# Substitutions in an antibody Fv against a glutamate dehydrogenase family domain

The target is a bacterial glutamate/phenylalanine/leucine/valine/L-tryptophan dehydrogenase dimerisation domain-containing protein: MQPSLSLQVSIPVRMDDGSLKAFPAWRVHYDTSLGPAKGGVRFHPKVNQHEVTTLSFWMAVKCAVVGLPYGGGKGGVQVDAKALSSLERERLARGYIRAIADIMGPDRDIPAPDVNTDATVMGWMIDEYEQIVRG

The starting Fv, with heavy (HC) and light (LC) chains each numbered sequentially: VH: QVQLQQSRAELARPGASVKMSCKASGYDITSFSMQWVKQRPGQALEWIGYINPYIDKTKNNQKFKDKATLTADKSSSTAYMQLSSLTSDDSAVYYCARNYYGFDYWGQGTTLTVSS VL: DIVLTQSPAILSVTPGDSVSLSCRASQSVFSDLHWYQQRSHESPRLLITYADDLESGIPSRFSGNGSGTDFTLNINSVETEDFGMYFCQQGIDDPYTFGGGTKLEIK

This is the structural model for those sequences.
Amino acid sequence: MQPSLSLQVSIPVRMDDGSLKAFPAWRVHYDTSLGPAKGGVRFHPKVNQHEVTTLSFWMAVKCAVVGLPYGGGKGGVQVDAKALSSLERERLARGYIRAIADIMGPDRDIPAPDVNTDATVMGWMIDEYEQIVRG
Amino acid sequence: QVQLQQSRAELARPGASVKMSCKASGYDITSFSMQWVKQRPGQALEWIGYINPYIDKTKNNQKFKDKATLTADKSSSTAYMQLSSLTSDDSAVYYCARNYYGFDYWGQGTTLTVSS
Amino acid sequence: DIVLTQSPAILSVTPGDSVSLSCRASQSVFSDLHWYQQRSHESPRLLITYADDLESGIPSRFSGNGSGTDFTLNINSVETEDFGMYFCQQGIDDPYTFGGGTKLEIK
Repeated sequence: MQPSLSLQVSIPVRMDDGSLKAFPAWRVHYDTSLGPAKGGVRFHPKVNQHEVTTLSFWMAVKCAVVGLPYGGGKGGVQVDAKALSSLERERLARGYIRAIADIMGPDRDIPAPDVNTDATVMGWMIDEYEQIVRG
Repeated sequence: QVQLQQSRAELARPGASVKMSCKASGYDITSFSMQWVKQRPGQALEWIGYINPYIDKTKNNQKFKDKATLTADKSSSTAYMQLSSLTSDDSAVYYCARNYYGFDYWGQGTTLTVSS
Repeated sequence: DIVLTQSPAILSVTPGDSVSLSCRASQSVFSDLHWYQQRSHESPRLLITYADDLESGIPSRFSGNGSGTDFTLNINSVETEDFGMYFCQQGIDDPYTFGGGTKLEIK
């Protein structure tokens, strides 16, 4: 299974207690021949590169079968989100977008809602991307 | 404390429509998707679909595409499911559930009975 | 659709017995497999999330393991309040699906 782009990053987050913790994260573009990569981001403690790559492939196949003008994409952040405060989750979501900003954009990567991505996290990610693009 | 309070039992005739409610308290309804699940007596659970109230997006199991319509009212912290063109196969208990790393909170269920 | 097959359909035990309930997926769900308990006339209750992560407030006699396609729910020393139905559920791909259930009943 060979994606067109696979990015692995480590996202530093200032925790509420003042400590710094790093979270492994991924963004994969499987195939962009039909258009920009599209897919959500999974936040859970067992996510890994293999899962993210496979899900990006599933997304590419789904779009191709129905003729949608999107390639497959997927992201993941390895985290126990239930153990984080709301502020810590926000910093993580915004940190993820800052870490992958160079491979995002309407012609490259379109973030999409995912049933596993909490709705507030999607809002924070979209807001952070818009701030980066403006500034 | 998170709670999901569902509307009372419904009795309906074939061909009618019903609209059920699921009122959330103890958290912001826009923070998580709300799932809807059907359970006929003695049978397994069946996923109907979800609504994401933050971005106002729904997704239905293809099986329920023309049967169930999911909405939410953020100001009242209430999700709704409308079932249309009722048949006896729609007689079941219907649950709402929050999804956050699994369906972690469930409503008490609304029983729908469809009979002529 | 991803089919989840639970076995056995019915498991008859005496309180104090230890049991294992099986859930097999028709394709890999990675670790996105969750377990629920449903006592008679009650709503489902989340027991285990992501294959092996015990939900807050659930007794430690419950545990889960597995990944990919084969998953197990373990109940160490069954108590009288544990009788009822147990369902697995995958959340990796829509439509989300549930297993047919295992009924845990008193012998």

Every structure and outcome here is a computed prediction, and none is measured.

## Design 1

Problem: How do LC Q27K and F30H (CDR-L1), with LC Y50N (CDR-L2), affect the starting sequence?

Solution: Predicted affinity decreases sharply, and no reliable complex emerges. In the parent sequence, LC Gln27 only grazes the target, but LC Phe30 covers the target helix at His50, Glu51 and Thr54, and LC Tyr50 contacts target His44 and Asn116. Histidine may cover that helix less well.

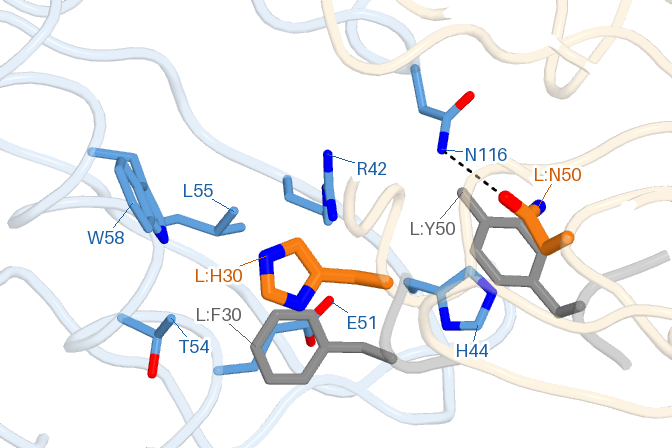
LC F30H and Y50N near target His44, Glu51 and Thr54, with old side chains gray, new ones orange and target residues blue. Only one of the repeated predictions is pictured each time, with dashes for its possible hydrogen bonds; only those that persist from model to model count as bonds in the text.

## Design 2

Problem: What follows from HC Y101E (CDR-H3) with LC G91N, I92L and Y96T (CDR-L3)?

Solution: Predicted binding is greatly reduced, leaving the placement uncertain. HC Tyr101 normally lies against target Phe43, His44, Ala81 and Lys82, a partly nonpolar patch that may suit glutamate poorly. The substitutions also alter LC Ile92, on target Leu55 and Trp58, and LC Tyr96, on target Val115.

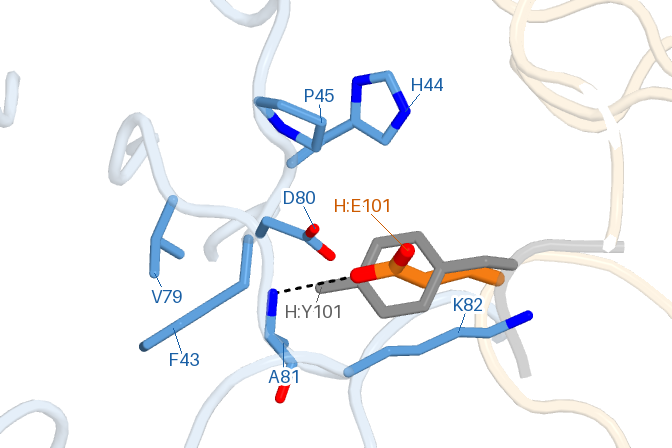
HC Y101E beside target Phe43, Ala81 and Lys82.

## Design 3

Problem: What is the effect of HC F32R (CDR-H1), HC K57F (CDR-H2) and LC A51P (CDR-L2)?

Solution: Predicted affinity increases, making this the parent sequence. HC Arg32 adds a salt bridge to target Asp118, which phenylalanine only rested against, despite nearing the like-charged target Arg89. HC Phe57 settles on target Pro113, a nonpolar partner that lysine merely brushed. LC position 51 makes no lasting contact either way. The new contacts plausibly outweigh lost hydrogen bonds to the target backbone at Phe43 and Ala119.

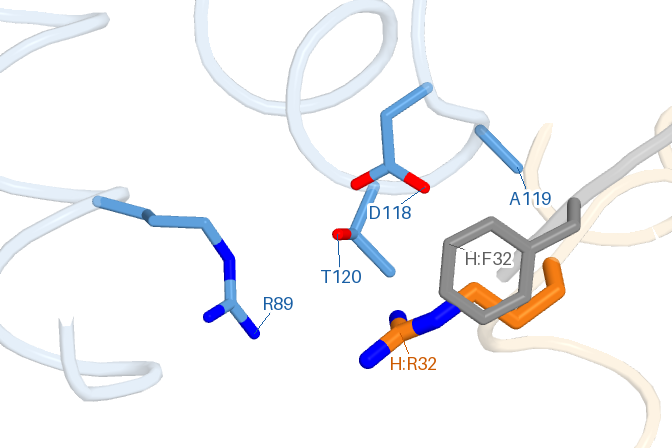
HC F32R near target Asp118 and Arg89.

## Design 4

Problem: How does the parent sequence respond to HC R32Q, HC I55Y (CDR-H2) and LC D93N (CDR-L3)?

Solution: Predicted binding is much reduced, with no dependable model. Neutral amides cannot keep the salt bridges from HC Arg32 to target Asp118 and from LC Asp93 to target Lys62. Tyrosine may also be too bulky where HC Ile55 meets target Ile126.

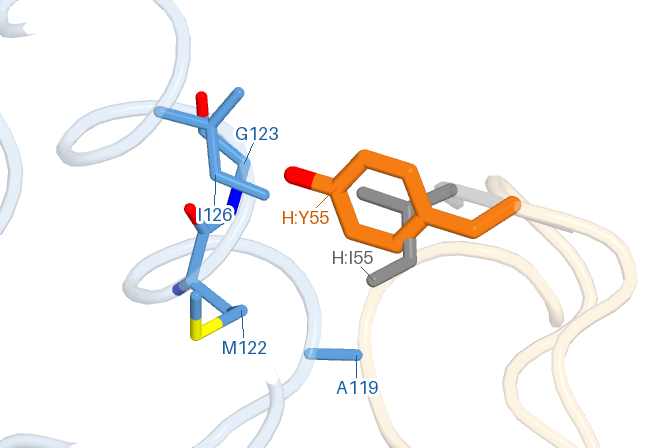
HC I55Y, overlaid on the parent pose, near target Gly123 and Ile126.

## Design 5

Problem: What do HC S31N and S33N (CDR-H1), together with HC Y101G, do?

Solution: Predicted affinity decreases steeply, and the binding mode is unresolved. Both serines only skim the target around Ala119, whereas HC Tyr101 contacts target Phe43, Ala81, Lys82 and Asp118. Removing that ring is the likeliest cost.

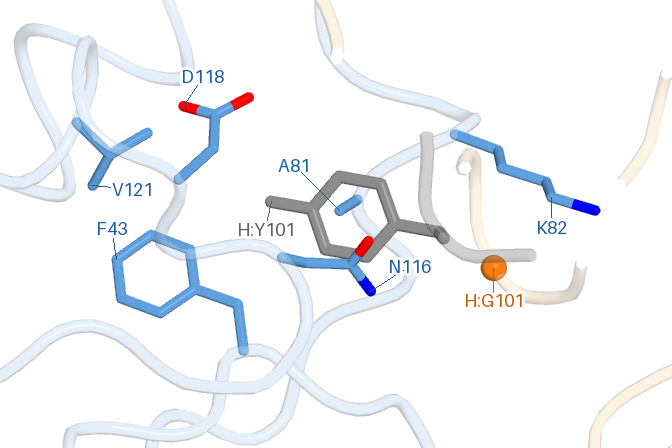
HC Y101G near target Phe43, Ala81, Lys82 and Asp118.

## Design 6

Problem: What results from HC Y50R (CDR-H2), HC Y100E (CDR-H3), LC D32E (CDR-L1) and LC Y50W?

Solution: Predicted binding is reduced, and the Fv shifts. HC Glu100 turns a hydrogen bond with target Arg89 into a salt bridge but leaves target Asp118. HC Arg50 loses tyrosine's hold on target Val115, and HC Arg32 loses its salt bridge. These losses apparently outweigh the broader contacts of LC Glu32 and Trp50 around target Arg42.

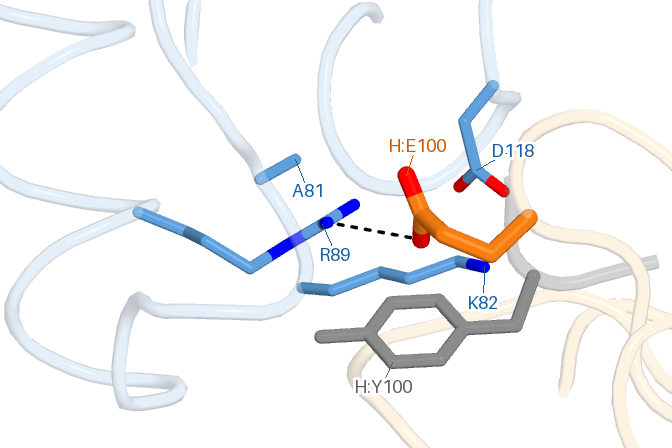
HC Y100E near target Lys82, Arg89 and Asp118.

## Design 7

Problem: How do HC N99Y and Y101Q (CDR-H3) fare alongside LC Y50N and Y96M?

Solution: Predicted binding is improved, and this becomes the parent sequence. LC Asn50 hydrogen-bonds to target His44 and, through a backbone contact, Lys46. LC Met96 keeps nonpolar contact with target Val115. HC Tyr99 and Gln101 touch the target only lightly, so the contacts do not fully explain the gain. Evidently HC Tyr101 is replaceable here, and LC Y50N, shared with design 1, is not always harmful.

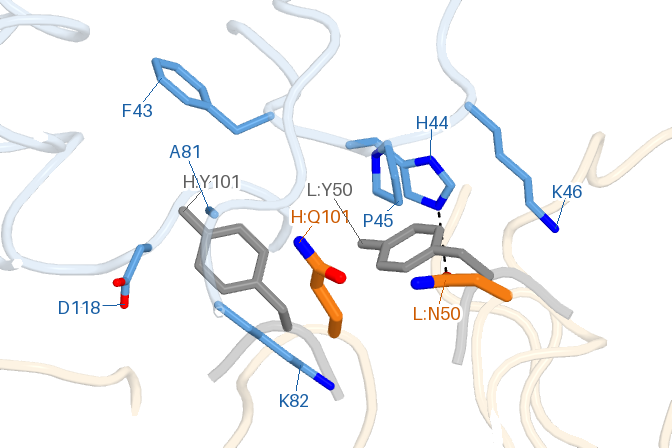
HC Y101Q and LC Y50N near target Phe43, His44, Lys46 and Lys82.

## Design 8

Problem: What happens with HC S31F, LC D52E (CDR-L2) and LC G91L?

Solution: A large decrease in predicted affinity follows, without a trustworthy structure. LC Gly91 makes a backbone hydrogen bond with target Asn116, an approach that leucine could obstruct. Glutamate lengthens the salt-bridge partner of target Lys46, and phenylalanine might crowd target Ala119.

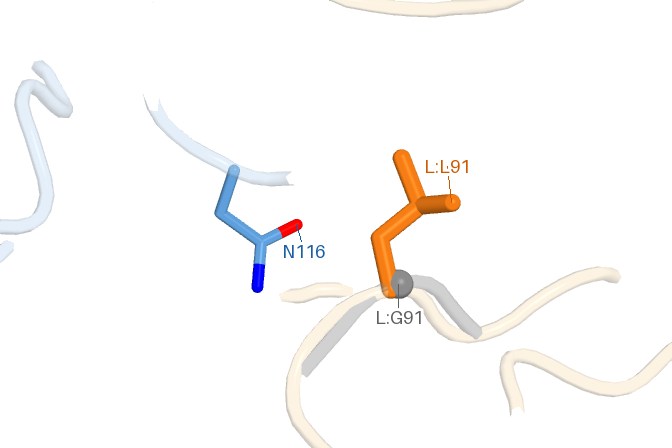
LC G91L, overlaid on the parent pose, beside target Asn116.

## Design 9

Problem: What comes of HC R32S and F57Q with LC D32Y and I92F?

Solution: Predicted binding is strongly reduced, and the Fv cannot be placed with confidence. The substitutions remove the charges that pair with target Asp118 and Arg42, take the ring off target Pro113, and enlarge the side chain against target Leu55 and Trp58. Any of these could contribute.

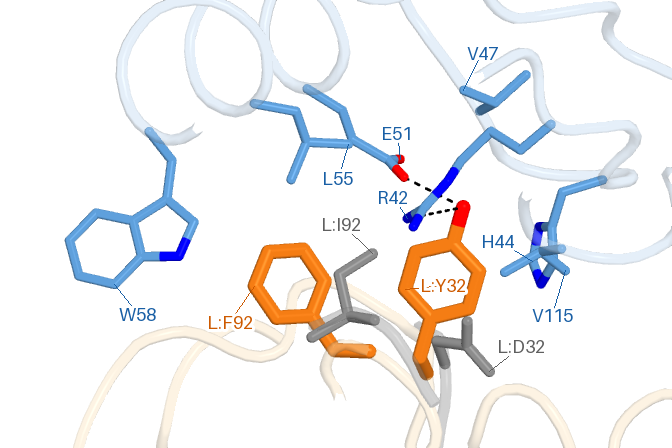
LC D32Y and I92F near target Arg42, Leu55 and Trp58.

## Design 10

Problem: How does the parent sequence take HC S33R with HC Y50F, Y54R and F57Y (CDR-H2)?

Solution: Predicted affinity decreases. This is despite new hydrogen bonds from HC Arg33 to the target backbone at Asp114, Val115 and Thr117. HC Phe50 and Tyr57 retain target Val115 and Pro113. However, HC Arg54 no longer covers target Gly123, and HC Asn52 loses its hydrogen bond to target Ala119. A flat ring probably fits this helix face better than arginine.

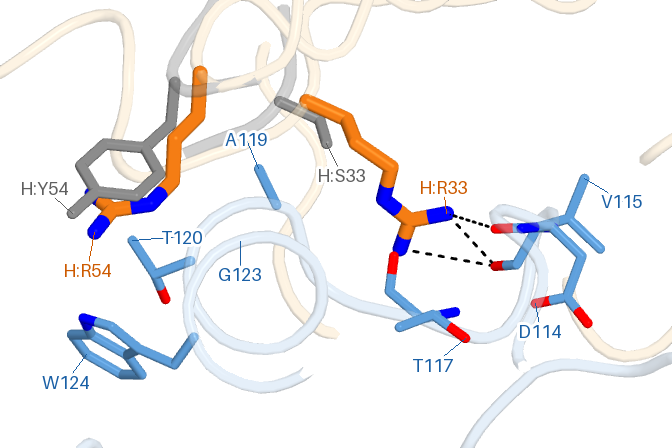
HC Y54R and S33R near target Asp114, Val115, Thr120 and Gly123.

## Design 11

Problem: What is the outcome of HC Y99N, HC Q101Y and LC M96L?

Solution: Predicted affinity increases, giving a new parent sequence. Both HC substitutions restore starting residues. HC Asn99 hydrogen-bonds to the backbone of target Val115, and HC Tyr101 replaces glancing contacts with packing against target Ala81, Lys82 and Asp118. LC Leu96 stays on target Val115. These reversions suggest that design 7 owed its gain to its LC substitutions.

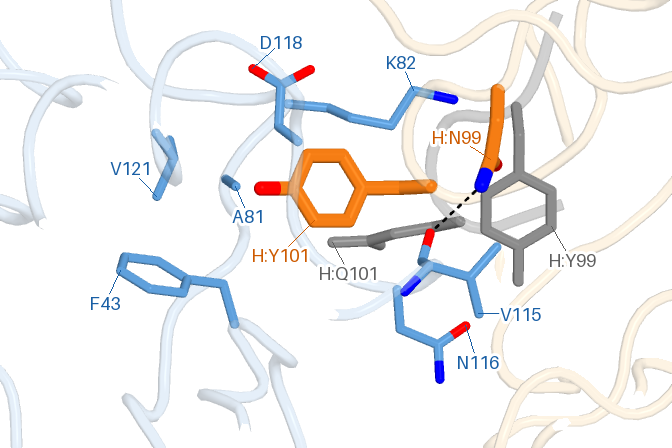
HC Q101Y and Y99N near target Ala81, Lys82, Val115 and Asp118.

## Design 12

Problem: What do HC N52F and Y54G (CDR-H2) do in combination with HC N99Q and Y100D?

Solution: Predicted binding is reduced by a wide margin. HC Gly54 gives up nearly all of tyrosine's contact with target Ala119, Thr120 and Gly123, while HC Phe52 moves from target Ala119 to Asp118. HC Gln99 loses the hydrogen bond to target Val115. HC Asp100 gains a salt bridge with target Lys82 but leaves Arg89 and Asp118, so charge seems a poor exchange for aromatic surface.

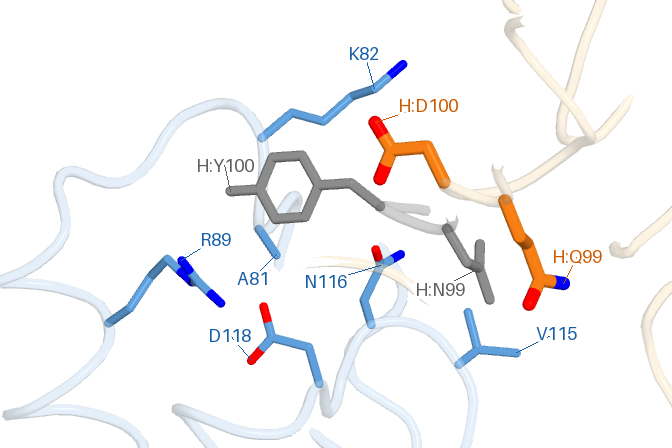
HC Y100D and N99Q near target Lys82, Arg89, Val115 and Asp118.

## Design 13

Problem: How do HC N52T, F57V and N99F, plus LC S31N (CDR-L1), change binding?

Solution: Predicted affinity decreases markedly, and no convincing arrangement is found. Phenylalanine cannot reproduce a side-chain hydrogen bond to target Val115, and valine may fall short of target Pro113. The residues facing target Ala119 and Lys46 change too, so the cause remains open.

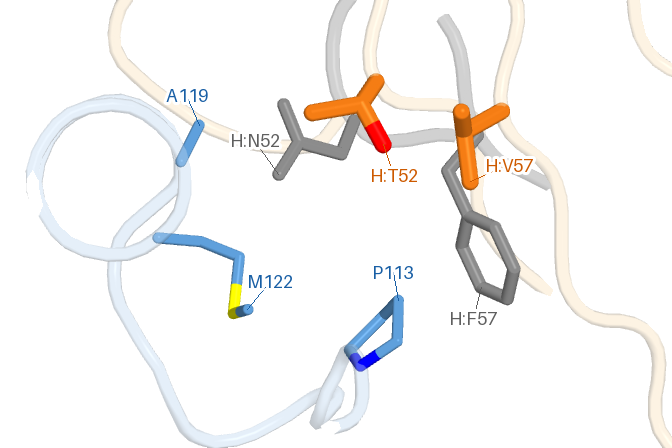
HC F57V and N52T, overlaid on the parent pose, near target Pro113 and Ala119.

## Design 14

Problem: What is the effect of HC S31D, R32H and Y100F with LC N50Y?

Solution: Predicted binding is improved, and these substitutions are kept. HC His32 trades the salt bridge with target Asp118 for a hydrogen bond, possibly easing repulsion from target Arg89. HC Phe100 packs against that arginine instead of hydrogen-bonding to it, while retaining target Lys82 and Asp118. HC Asp31 meets target Thr120 more closely than serine does. LC Tyr50 still rests on target His44 but lacks asparagine's hydrogen bond to it.

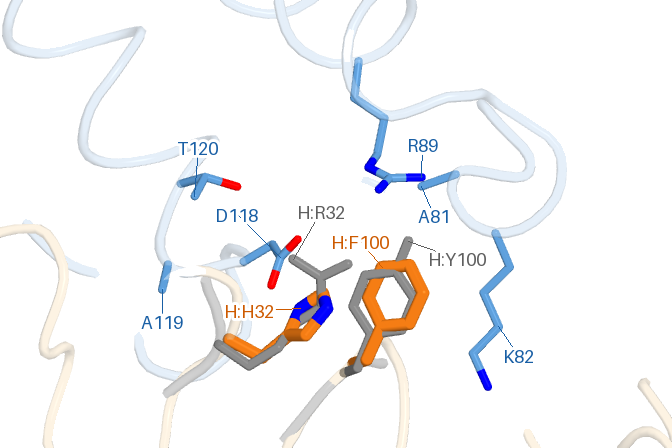
HC Y100F and R32H near target Lys82, Arg89 and Asp118.

## What the target wants

Design 14 is the best overall, with far better predicted binding than the start: VH: QVQLQQSRAELARPGASVKMSCKASGYDITDHSMQWVKQRPGQALEWIGYINPYIDFTKNNQKFKDKATLTADKSSSTAYMQLSSLTSDDSAVYYCARNFYGFDYWGQGTTLTVSS VL: DIVLTQSPAILSVTPGDSVSLSCRASQSVFSDLHWYQQRSHESPRLLITYPDDLESGIPSRFSGNGSGTDFTLNINSVETEDFGMYFCQQGIDDPLTFGGGTKLEIK

It carries HC S31D, F32H, K57F and Y100F, and LC A51P and Y96L.

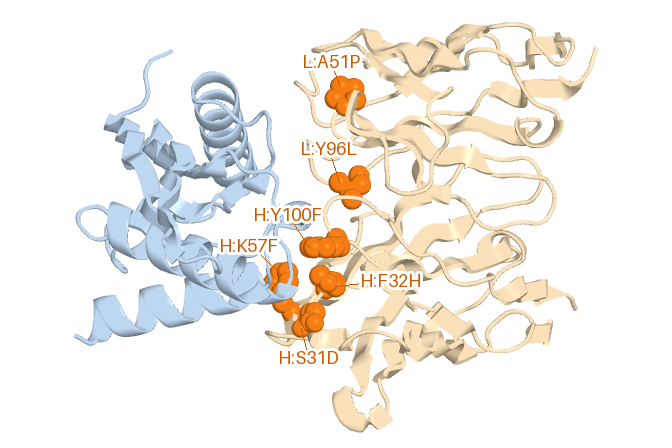
The final complex, with the target pale blue, the binder pale orange and changed side chains as orange spheres.

Because substitutions come in groups, individual preferences are inferences. The predictions favor aromatic rings at HC 100 and 101 around target Lys82, HC 54 over target Gly123, HC 57 on target Pro113 and LC 30 on the helix bearing target Thr54. Nonpolar contact suits target Val115, through HC Tyr50 and LC Leu96, and target Leu55 and Trp58, through LC Ile92.

They also favor histidine or arginine at HC 32 for target Asp118, and asparagines at HC 52 and 99 for the target backbone. Acidic LC residues 32, 52, 55 and 93 pair with target Arg42, Lys46, Lys82 and Lys62, respectively.

The predictions argue against enlarging LC Gly91, removing those acidic charges, or exchanging the rings at HC 54, 100 and 101 for glycine or charged side chains, even when a new salt bridge forms.